# Design review: a minibinder for a TetR family regulator

The target is a TetR family transcriptional regulator C-terminal domain-containing protein from Streptosporangiaceae: MATHSAERGRTTRQRLLDGLAAELTARPGIGEGVDWLLGELSRYSGADPASLLVLEMFLASTRLPELRERLGVQIGGFRAVVASWLTARGYRGDAEAAAALLAASLDGIVLHRVLDPGLDPAAQAGPLRAMFAAGQTAPGPASGPRTRTRRTEA

The starting design is a 67-residue minibinder: MFALLLYLREEYGIEPENRRVREKVEAFNRKMRELLDSDPEEFERSFPDALKEFLEEIAEVRAEEAD

Predicted starting complex, target first:
């Protein structure tokens, strides 16, 4: 049985980023990955304790350089995983800019839910998927099977 | 923000459906908010260490549950 000795030098952060990459890769395409991200986001009302903790961390980071650096590392890791995933799925544009835009969009939805609990993250799926459609090599002739894989799950 | 929420969930189990951890996060948030209200300079000095200690406590609880 192989040990986890190769993982003794890895941070738990790296294992988490590997898990994020695996979840996104398990989806057939970019649209399904966007749907998964929105589904995960839907678990947070914005007024829940975790969301409030993150808001406090952001506020504190504006005045605490060490905290700011630590949070930046986590955010940067997330964006890097998303950018790599987009590239692997055939996104031909600037994948780093697209990942930053997607991350910012998800952040904005959570933030707006603090003030507007009725804001439904799933309602944003169409616009978000459309933002990335032009950057992906579209399968023009085989568009029919698209309906068979349009299943969405929160 | 959302990236940090995913990080907290995956690393520490901090998410809405985890009631045990949720209650601990609520208590931590309340303690820190009270400190900020009463002594903003002490909040600024102590929050990074307090957060680190809190997250380490949660990680220990999660590790025990994983076994």
């Amino acid at each position: 049985m192989a040990t986890h000795s190769a993982e003794r030098g890895r941070t738990t952060r790296q294992r988490l980023l590997d898990g994020l990459a695996a979840e996104l890769t398990a989806r057939p395409g970019i649209g399904e990955g966007v749907d998964w991200l929105l589904g995960e986001l839907s678990r947070y009302s914005g007024a829940d304790p975790a969301s409030l903790l993150v808001l406090e961390m952001f506020l504190a980071s504006t005045r605490l350089p060490e905290l700011r650096e630590r949070l930046g590392v986590q955010i940067g890791g997330f964006r890097a995983v998303v950018a790599s995933w987009l590239t692997a799925r055939g996104y031909r544009g600037d994948a780093e800019a697209a990942a930053a835009l997607l991350a910012a969009s998800l952040d904005g939805i959570v933030l707006h839910r603090v003030l507007d609990p009725g804001l439904d993250p799933a309602a944003q799926a169409g616009p978000l998927r459309a933002m990335f459609a032009a950057g992906q090599t579209a399968p023009g002739p085989a568009s029919g099977p698209r309906t068979r894989t349009r299943r969405t799950e929160a | 923000m959302f990236a940090l929420l995913l990080y907290l969930r995956e690393e520490y189990g901090i998410e809405p459906e985890n009631r045990r951890v949720r209650e601990k996060v609520e208590a931590f948030n309340r303690k820190m908010r009270e400190l900020l209200d009463s002594d903003p300079e002490e909040f600024e000095r102590s929050f990074p260490d307090a957060l680190k200690e809190f997250l380490e406590e949660i990680a220990e609880v999660r590790a025990e549950e994983a076994d």

The site is mostly helical. The binder's N-terminus and first helix lie against a hydrophobic target surface that includes Val54, Phe58, Phe78 and Leu106, with backbone hydrogen bonds to Asp107. Its second helix covers target Pro49 and Leu53, and its third meets target Met57, Ala60, Arg63 and Leu64. All structures and binding outcomes here come from computation, not measurement.

Each variant is made from the running best, initially the starting design, and compared with it.

## Tyr7Gly

With Tyr7Gly, predicted affinity stays about the same. The first-helix tyrosine rests against target Leu16 and Gln74, whereas glycine only grazes Leu16, so those contacts seem to contribute little. The change is not kept.

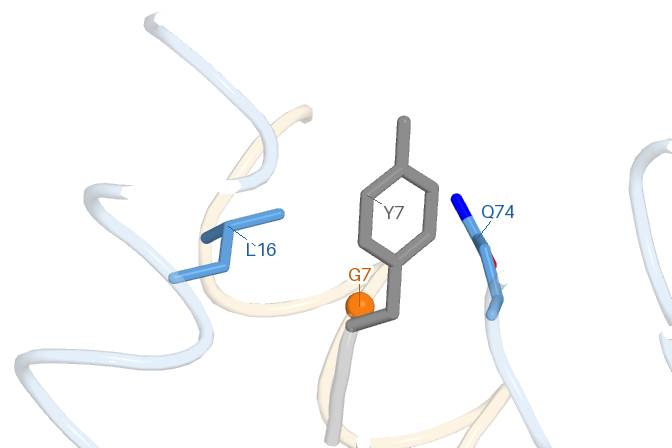
Tyr7Gly near target Leu16 and Gln74, with the old side chain in gray, the new in orange and target residues in blue. Dashes in these pictures mark polar contacts in a single prediction; the text counts only contacts that most of the models share.

## Phe2Asn

Per the model, Phe2Asn probably leaves recognition of the target intact. Asparagine gives up target Glu40, Leu41 and Phe78, but keeps Leu106, reaches Val110 and hydrogen-bonds to Asp107. Binder Met1 also shifts its contacts, and this rearrangement may offset the lost ring. Phe2 stays.

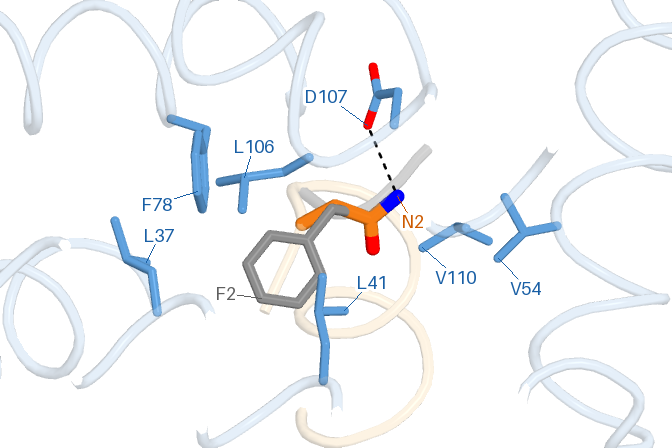
Phe2Asn among target residues including Leu41, Phe78, Leu106 and Asp107.

## Phe2Leu

If Phe2Leu goes ahead, it is expected to match the running best. Leucine retains only the packing against target Leu41 and the backbone hydrogen bond to Asp107, while binder Glu11 gains a salt bridge to target Arg15. The ring again looks dispensable, but the change is not adopted.

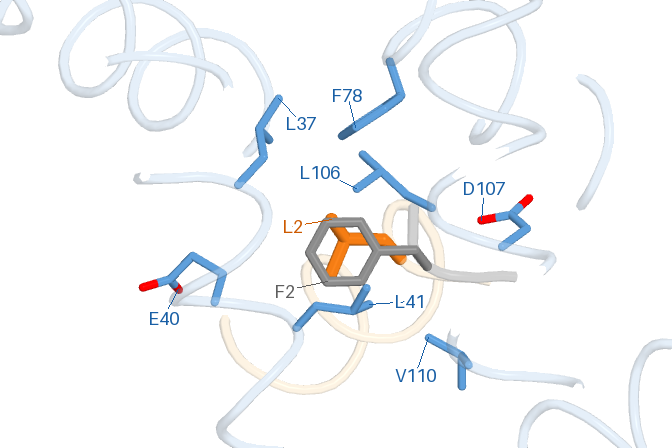
Phe2Leu with target Glu40, Leu41, Phe78, Asp107 and their neighbors.

## Arg33Glu

Arg33Glu may leave the binder equally potent, by prediction. Neither side chain at this second-helix position makes lasting contact with the target, which probably explains why reversing the charge matters so little. Arg33 remains.

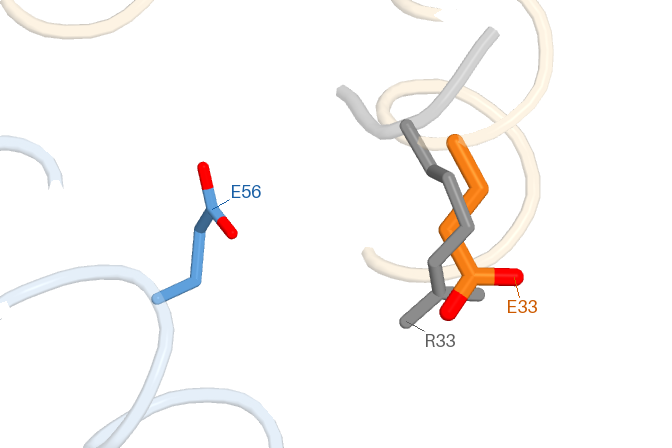
Arg33Glu shown with target Glu56.

## Glu17Asp

In the event of Glu17Asp, computed affinity decreases. Both acids form a salt bridge from the binder's loop to target Arg43, and the variant even gains contacts elsewhere, so the contacts do not explain the loss. Glu17 stays.

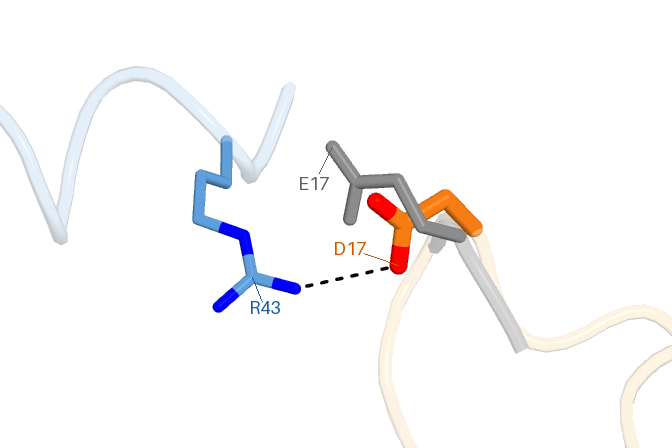
Glu17Asp beside target Arg43.

## Met1Phe/Leu4Ala

Per the model, Met1Phe/Leu4Ala probably impairs recognition. At the N-terminus, phenylalanine keeps most of methionine's partners but trades target Phe58 for Leu111. Ala4 retains Val54 and loses target Phe58, Leu71 and Ile75. Uncovering that hydrophobic patch is a plausible cost, though neither change is tested alone. Both are dropped.

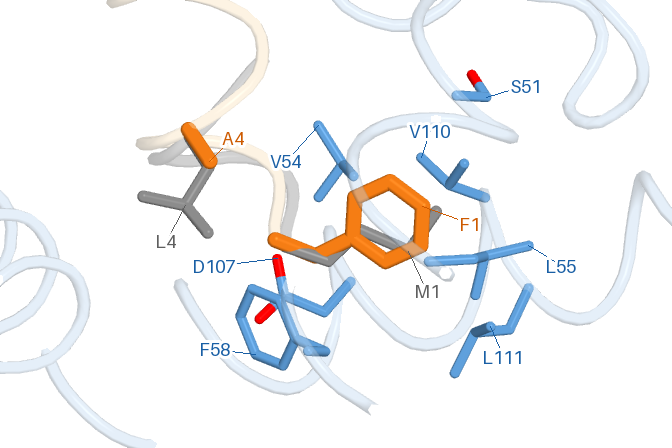
Met1Phe/Leu4Ala with target residues including Val54, Phe58, Asp107 and Leu111.

## Met1Asn/Phe2Trp

If Met1Asn/Phe2Trp goes ahead, the running best is predicted to remain the better binder. The short, polar Asn1 loses target Ser51, Leu55, Phe58 and Val110, and Trp2 exchanges target Glu40 and Phe78 for Leu37. Both backbone hydrogen bonds to Asp107 survive, suggesting that they cannot replace hydrophobic packing. Blame cannot be assigned within the pair, which is discarded.

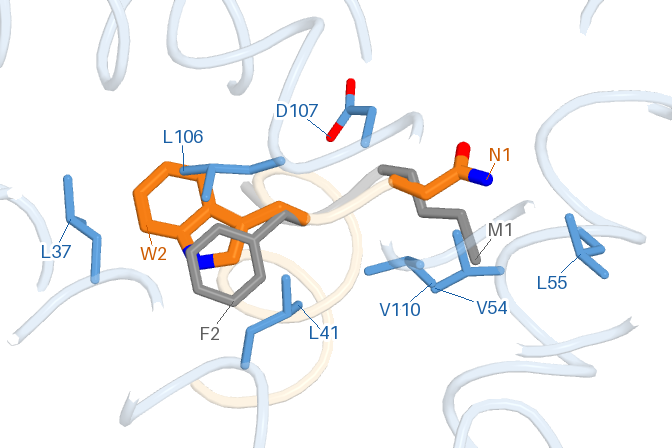
Met1Asn/Phe2Trp with target residues including Leu37, Val54, Leu55 and Asp107.

## Tyr7Leu

Tyr7Leu is expected to leave potency about equal. Leucine touches target Leu16 and Gln74 just as tyrosine does, consistent with the tolerance seen for glycine. Tyr7 is retained.

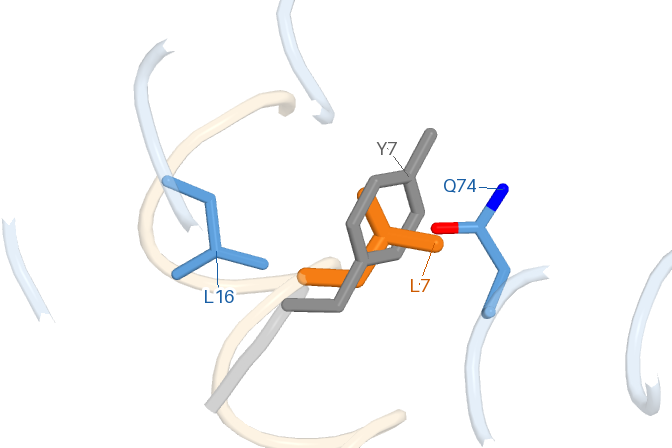
Tyr7Leu against target Leu16 and Gln74.

## Pro48Ile

With Pro48Ile, predicted affinity increases. In the third helix, proline contacts target Leu64, while isoleucine reaches Glu66 and Leu67. The larger hydrophobic side chain probably suits Leu67, and restoring a backbone NH may also steady the helix. This becomes the running best.

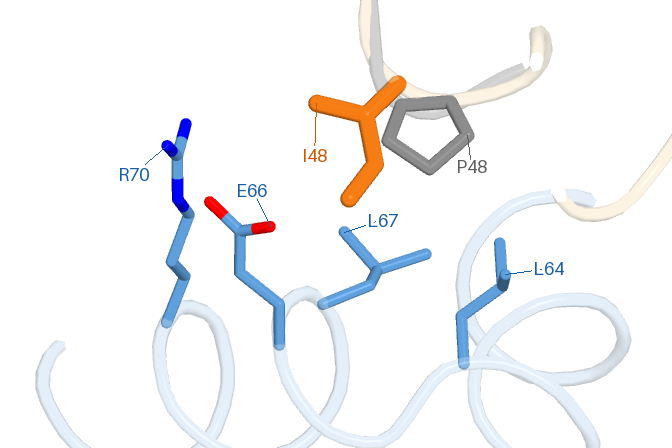
Pro48Ile near target Leu64, Glu66, Leu67 and Arg70.

## Phe47Ile

The model suggests that Phe47Ile impairs recognition. The third-helix ring spans target Ala60, Leu64 and Leu67, but isoleucine merely brushes Leu64. A shorter, β-branched side chain apparently cannot fill this space despite being hydrophobic. Phe47 stays.

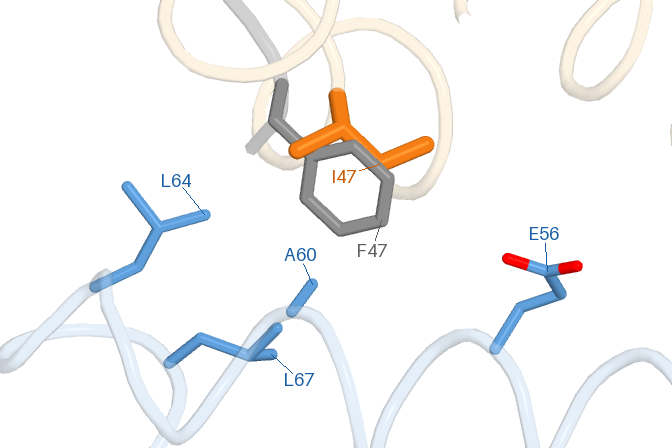
Phe47Ile with target Glu56, Ala60, Leu64 and Leu67.

## Asn29Leu

If Asn29Leu goes ahead, it should roughly match the running best in modelled binding. Leucine keeps the second helix's contact with target Glu56 and adds Leu52 and Leu53. The extra hydrophobic contact brings no evident benefit, and Asn29 remains.

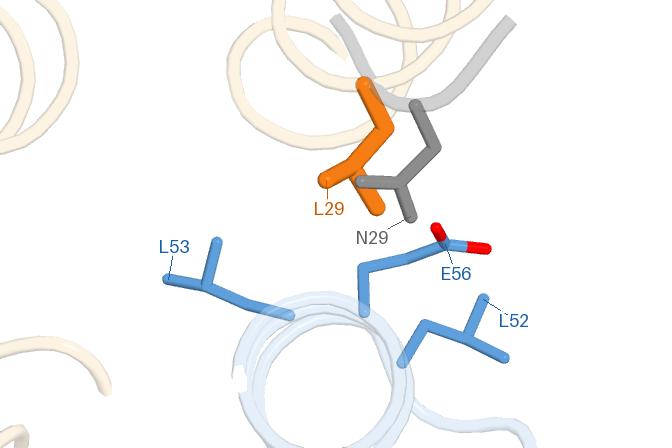
Asn29Leu beside target Leu52, Leu53 and Glu56.

## Leu51Ala

Leu51Ala is predicted to render the binder far less potent. Leucine rests against target Met57 from the third helix, while alanine makes no stable target contact. A loss this large suggests that Leu51 seals a hydrophobic part of the interface and perhaps supports the binder's own fold. The change is rejected.

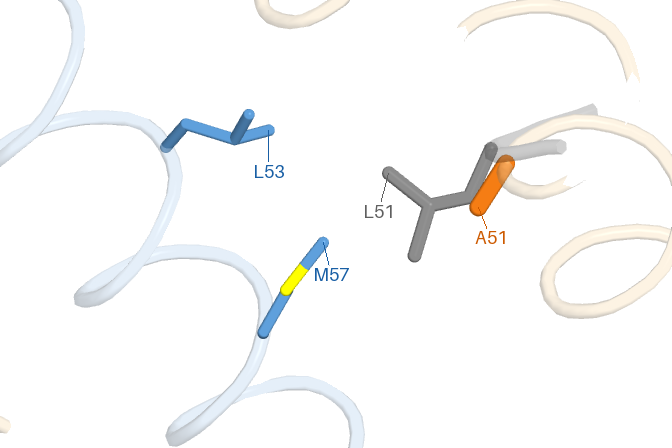
Leu51Ala near target Leu53 and Met57.

## Leu6Phe

In the event of Leu6Phe, computed affinity increases. This first-helix position switches from target Phe78 to Leu16 and Leu20, an aliphatic surface that the larger ring probably covers well. Binder Asn29 also regains a hydrogen bond to the backbone of target Pro49. Phe6 joins Ile48 in the running best.

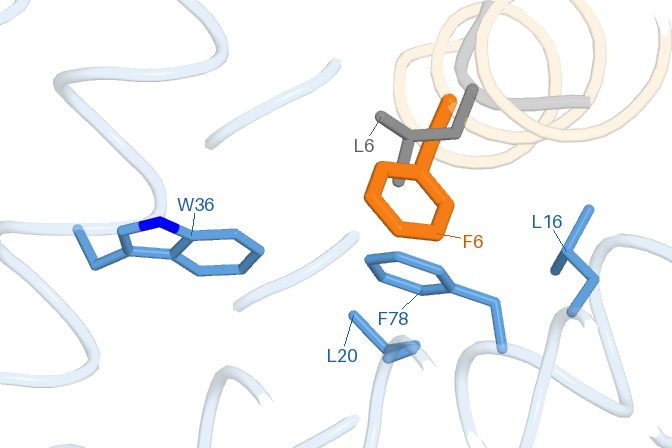
Leu6Phe with target Leu16, Leu20, Trp36 and Phe78.

## Ile48Pro

Per the model, the reversion Ile48Pro probably impairs recognition. Proline keeps target Leu64 but loses Glu66 and Leu67, and binder Phe47 and Leu51 shed contacts too. The preference for isoleucine thus holds with Phe6 present, and Ile48 stays.

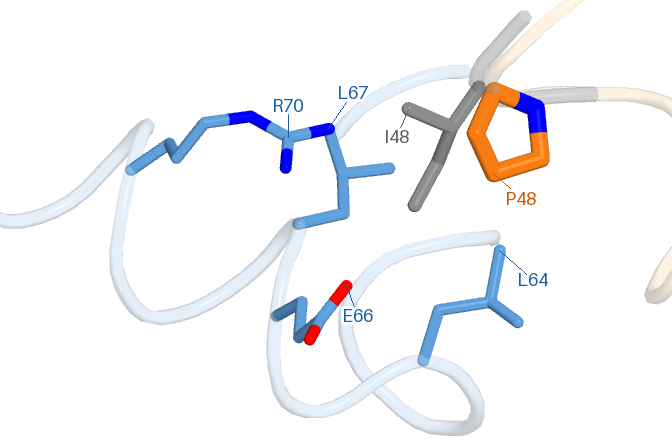
Ile48Pro near target Leu64, Glu66, Leu67 and Arg70.

## Glu44Asp

If Glu44Asp goes ahead, the running best is expected to be outperformed. Both third-helix acids form a salt bridge with target Arg63 and touch Leu64, but aspartate also packs against Arg63. The shorter side chain may make a snugger ion pair. Asp44 is carried forward.

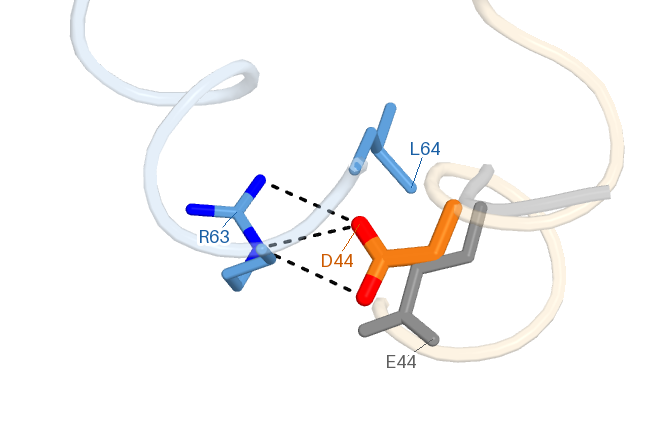
Glu44Asp beside target Arg63 and Leu64.

## Glu11Arg/Glu17Asp

Glu11Arg/Glu17Asp leaves predicted potency about equal. In the first helix, Arg11 lies against target Thr12 and Leu16 as glutamate does, and Asp17 preserves the salt bridge to target Arg43. Glu17Asp is unfavorable alone in the starting design, so either Arg11 compensates or the altered background tolerates it. Neither change is kept.

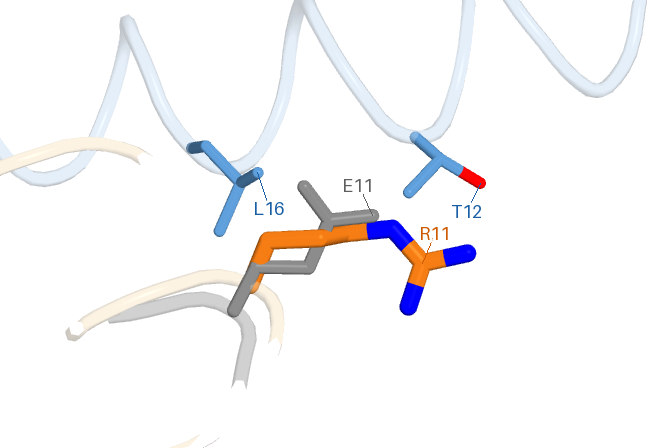
The Glu11Arg change of this pair, with target Thr12 and Leu16.

## Tyr7Phe/Ile14Leu

With Tyr7Phe/Ile14Leu, modelled affinity increases. Phe7 keeps target Leu16 and Gln74 and adds Leu17 and Phe78, while Leu14 in the loop touches target Ala50 as isoleucine does. Elsewhere, binder Phe6 reaches target Trp36 and binder Arg9 hydrogen-bonds to target Tyr44. Without its hydroxyl, the ring may settle further into hydrophobic surroundings, but the gain belongs to the pair. Both changes are adopted.

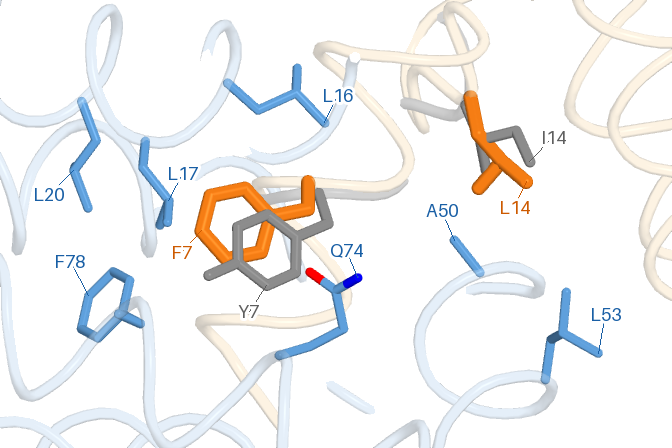
Tyr7Phe/Ile14Leu with target residues including Leu16, Leu17, Ala50 and Phe78.

## Phe7Met

Per the model, Phe7Met probably impairs recognition. Methionine retains target Leu16 and Gln74, the partners tyrosine and leucine have, but loses Leu17 and Phe78. Position 7 therefore seems to matter when it reaches those further residues, which only phenylalanine does among the side chains tried. Phe7 stays.

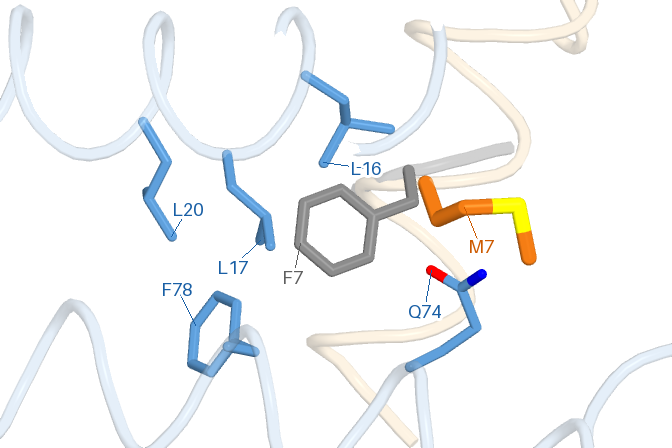
Phe7Met with target Leu16, Leu17, Leu20, Gln74 and Phe78.

## The final design and what the target wants

The best design carries Leu6Phe/Tyr7Phe/Ile14Leu/Glu44Asp/Pro48Ile and is predicted to bind far better than the start, with a confidently modelled interface: MFALLFFLREEYGLEPENRRVREKVEAFNRKMRELLDSDPEEFDRSFIDALKEFLEEIAEVRAEEAD

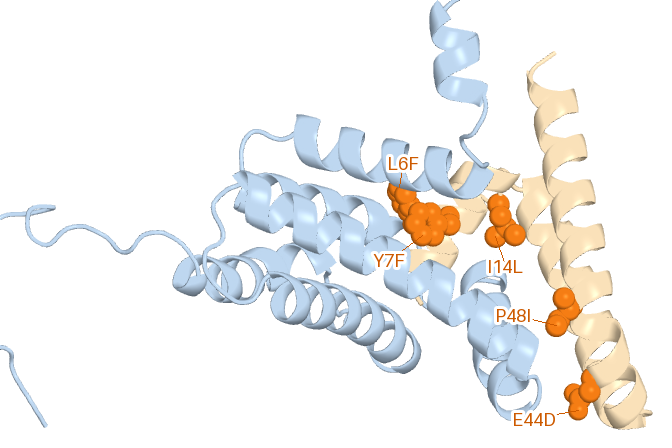
The final complex, with the target in pale blue, the binder in pale orange and the side chains that differ from the start as orange spheres.

The predictions favor broad hydrophobic coverage from the binder's first and third helices. In the first, they favor Phe6 against target Leu20 and Trp36, and Phe7 reaching target Leu17 and Phe78. Binder Met1 and Leu4, around target Val54 and Phe58, are worth preserving, although the evidence comes only from paired changes. In the third helix, they favor leucine at 51 against target Met57, a ring at 47 across target Ala60, Leu64 and Leu67, and isoleucine at 48 against Leu67.

The preferred polar contacts pair binder acids with target arginines: Asp44 with Arg63 and, less decisively, Glu17 with Arg43. Backbone hydrogen bonds from binder positions 1 and 2 to target Asp107 persist in the final design. Binder positions 2, 29 and 33 tolerate the single changes tried.

The predictions argue most strongly against shrinking Leu51 to alanine. They also disfavor isoleucine at 47, proline at 48, methionine in place of Phe7, and N-terminal combinations that uncover target Phe58.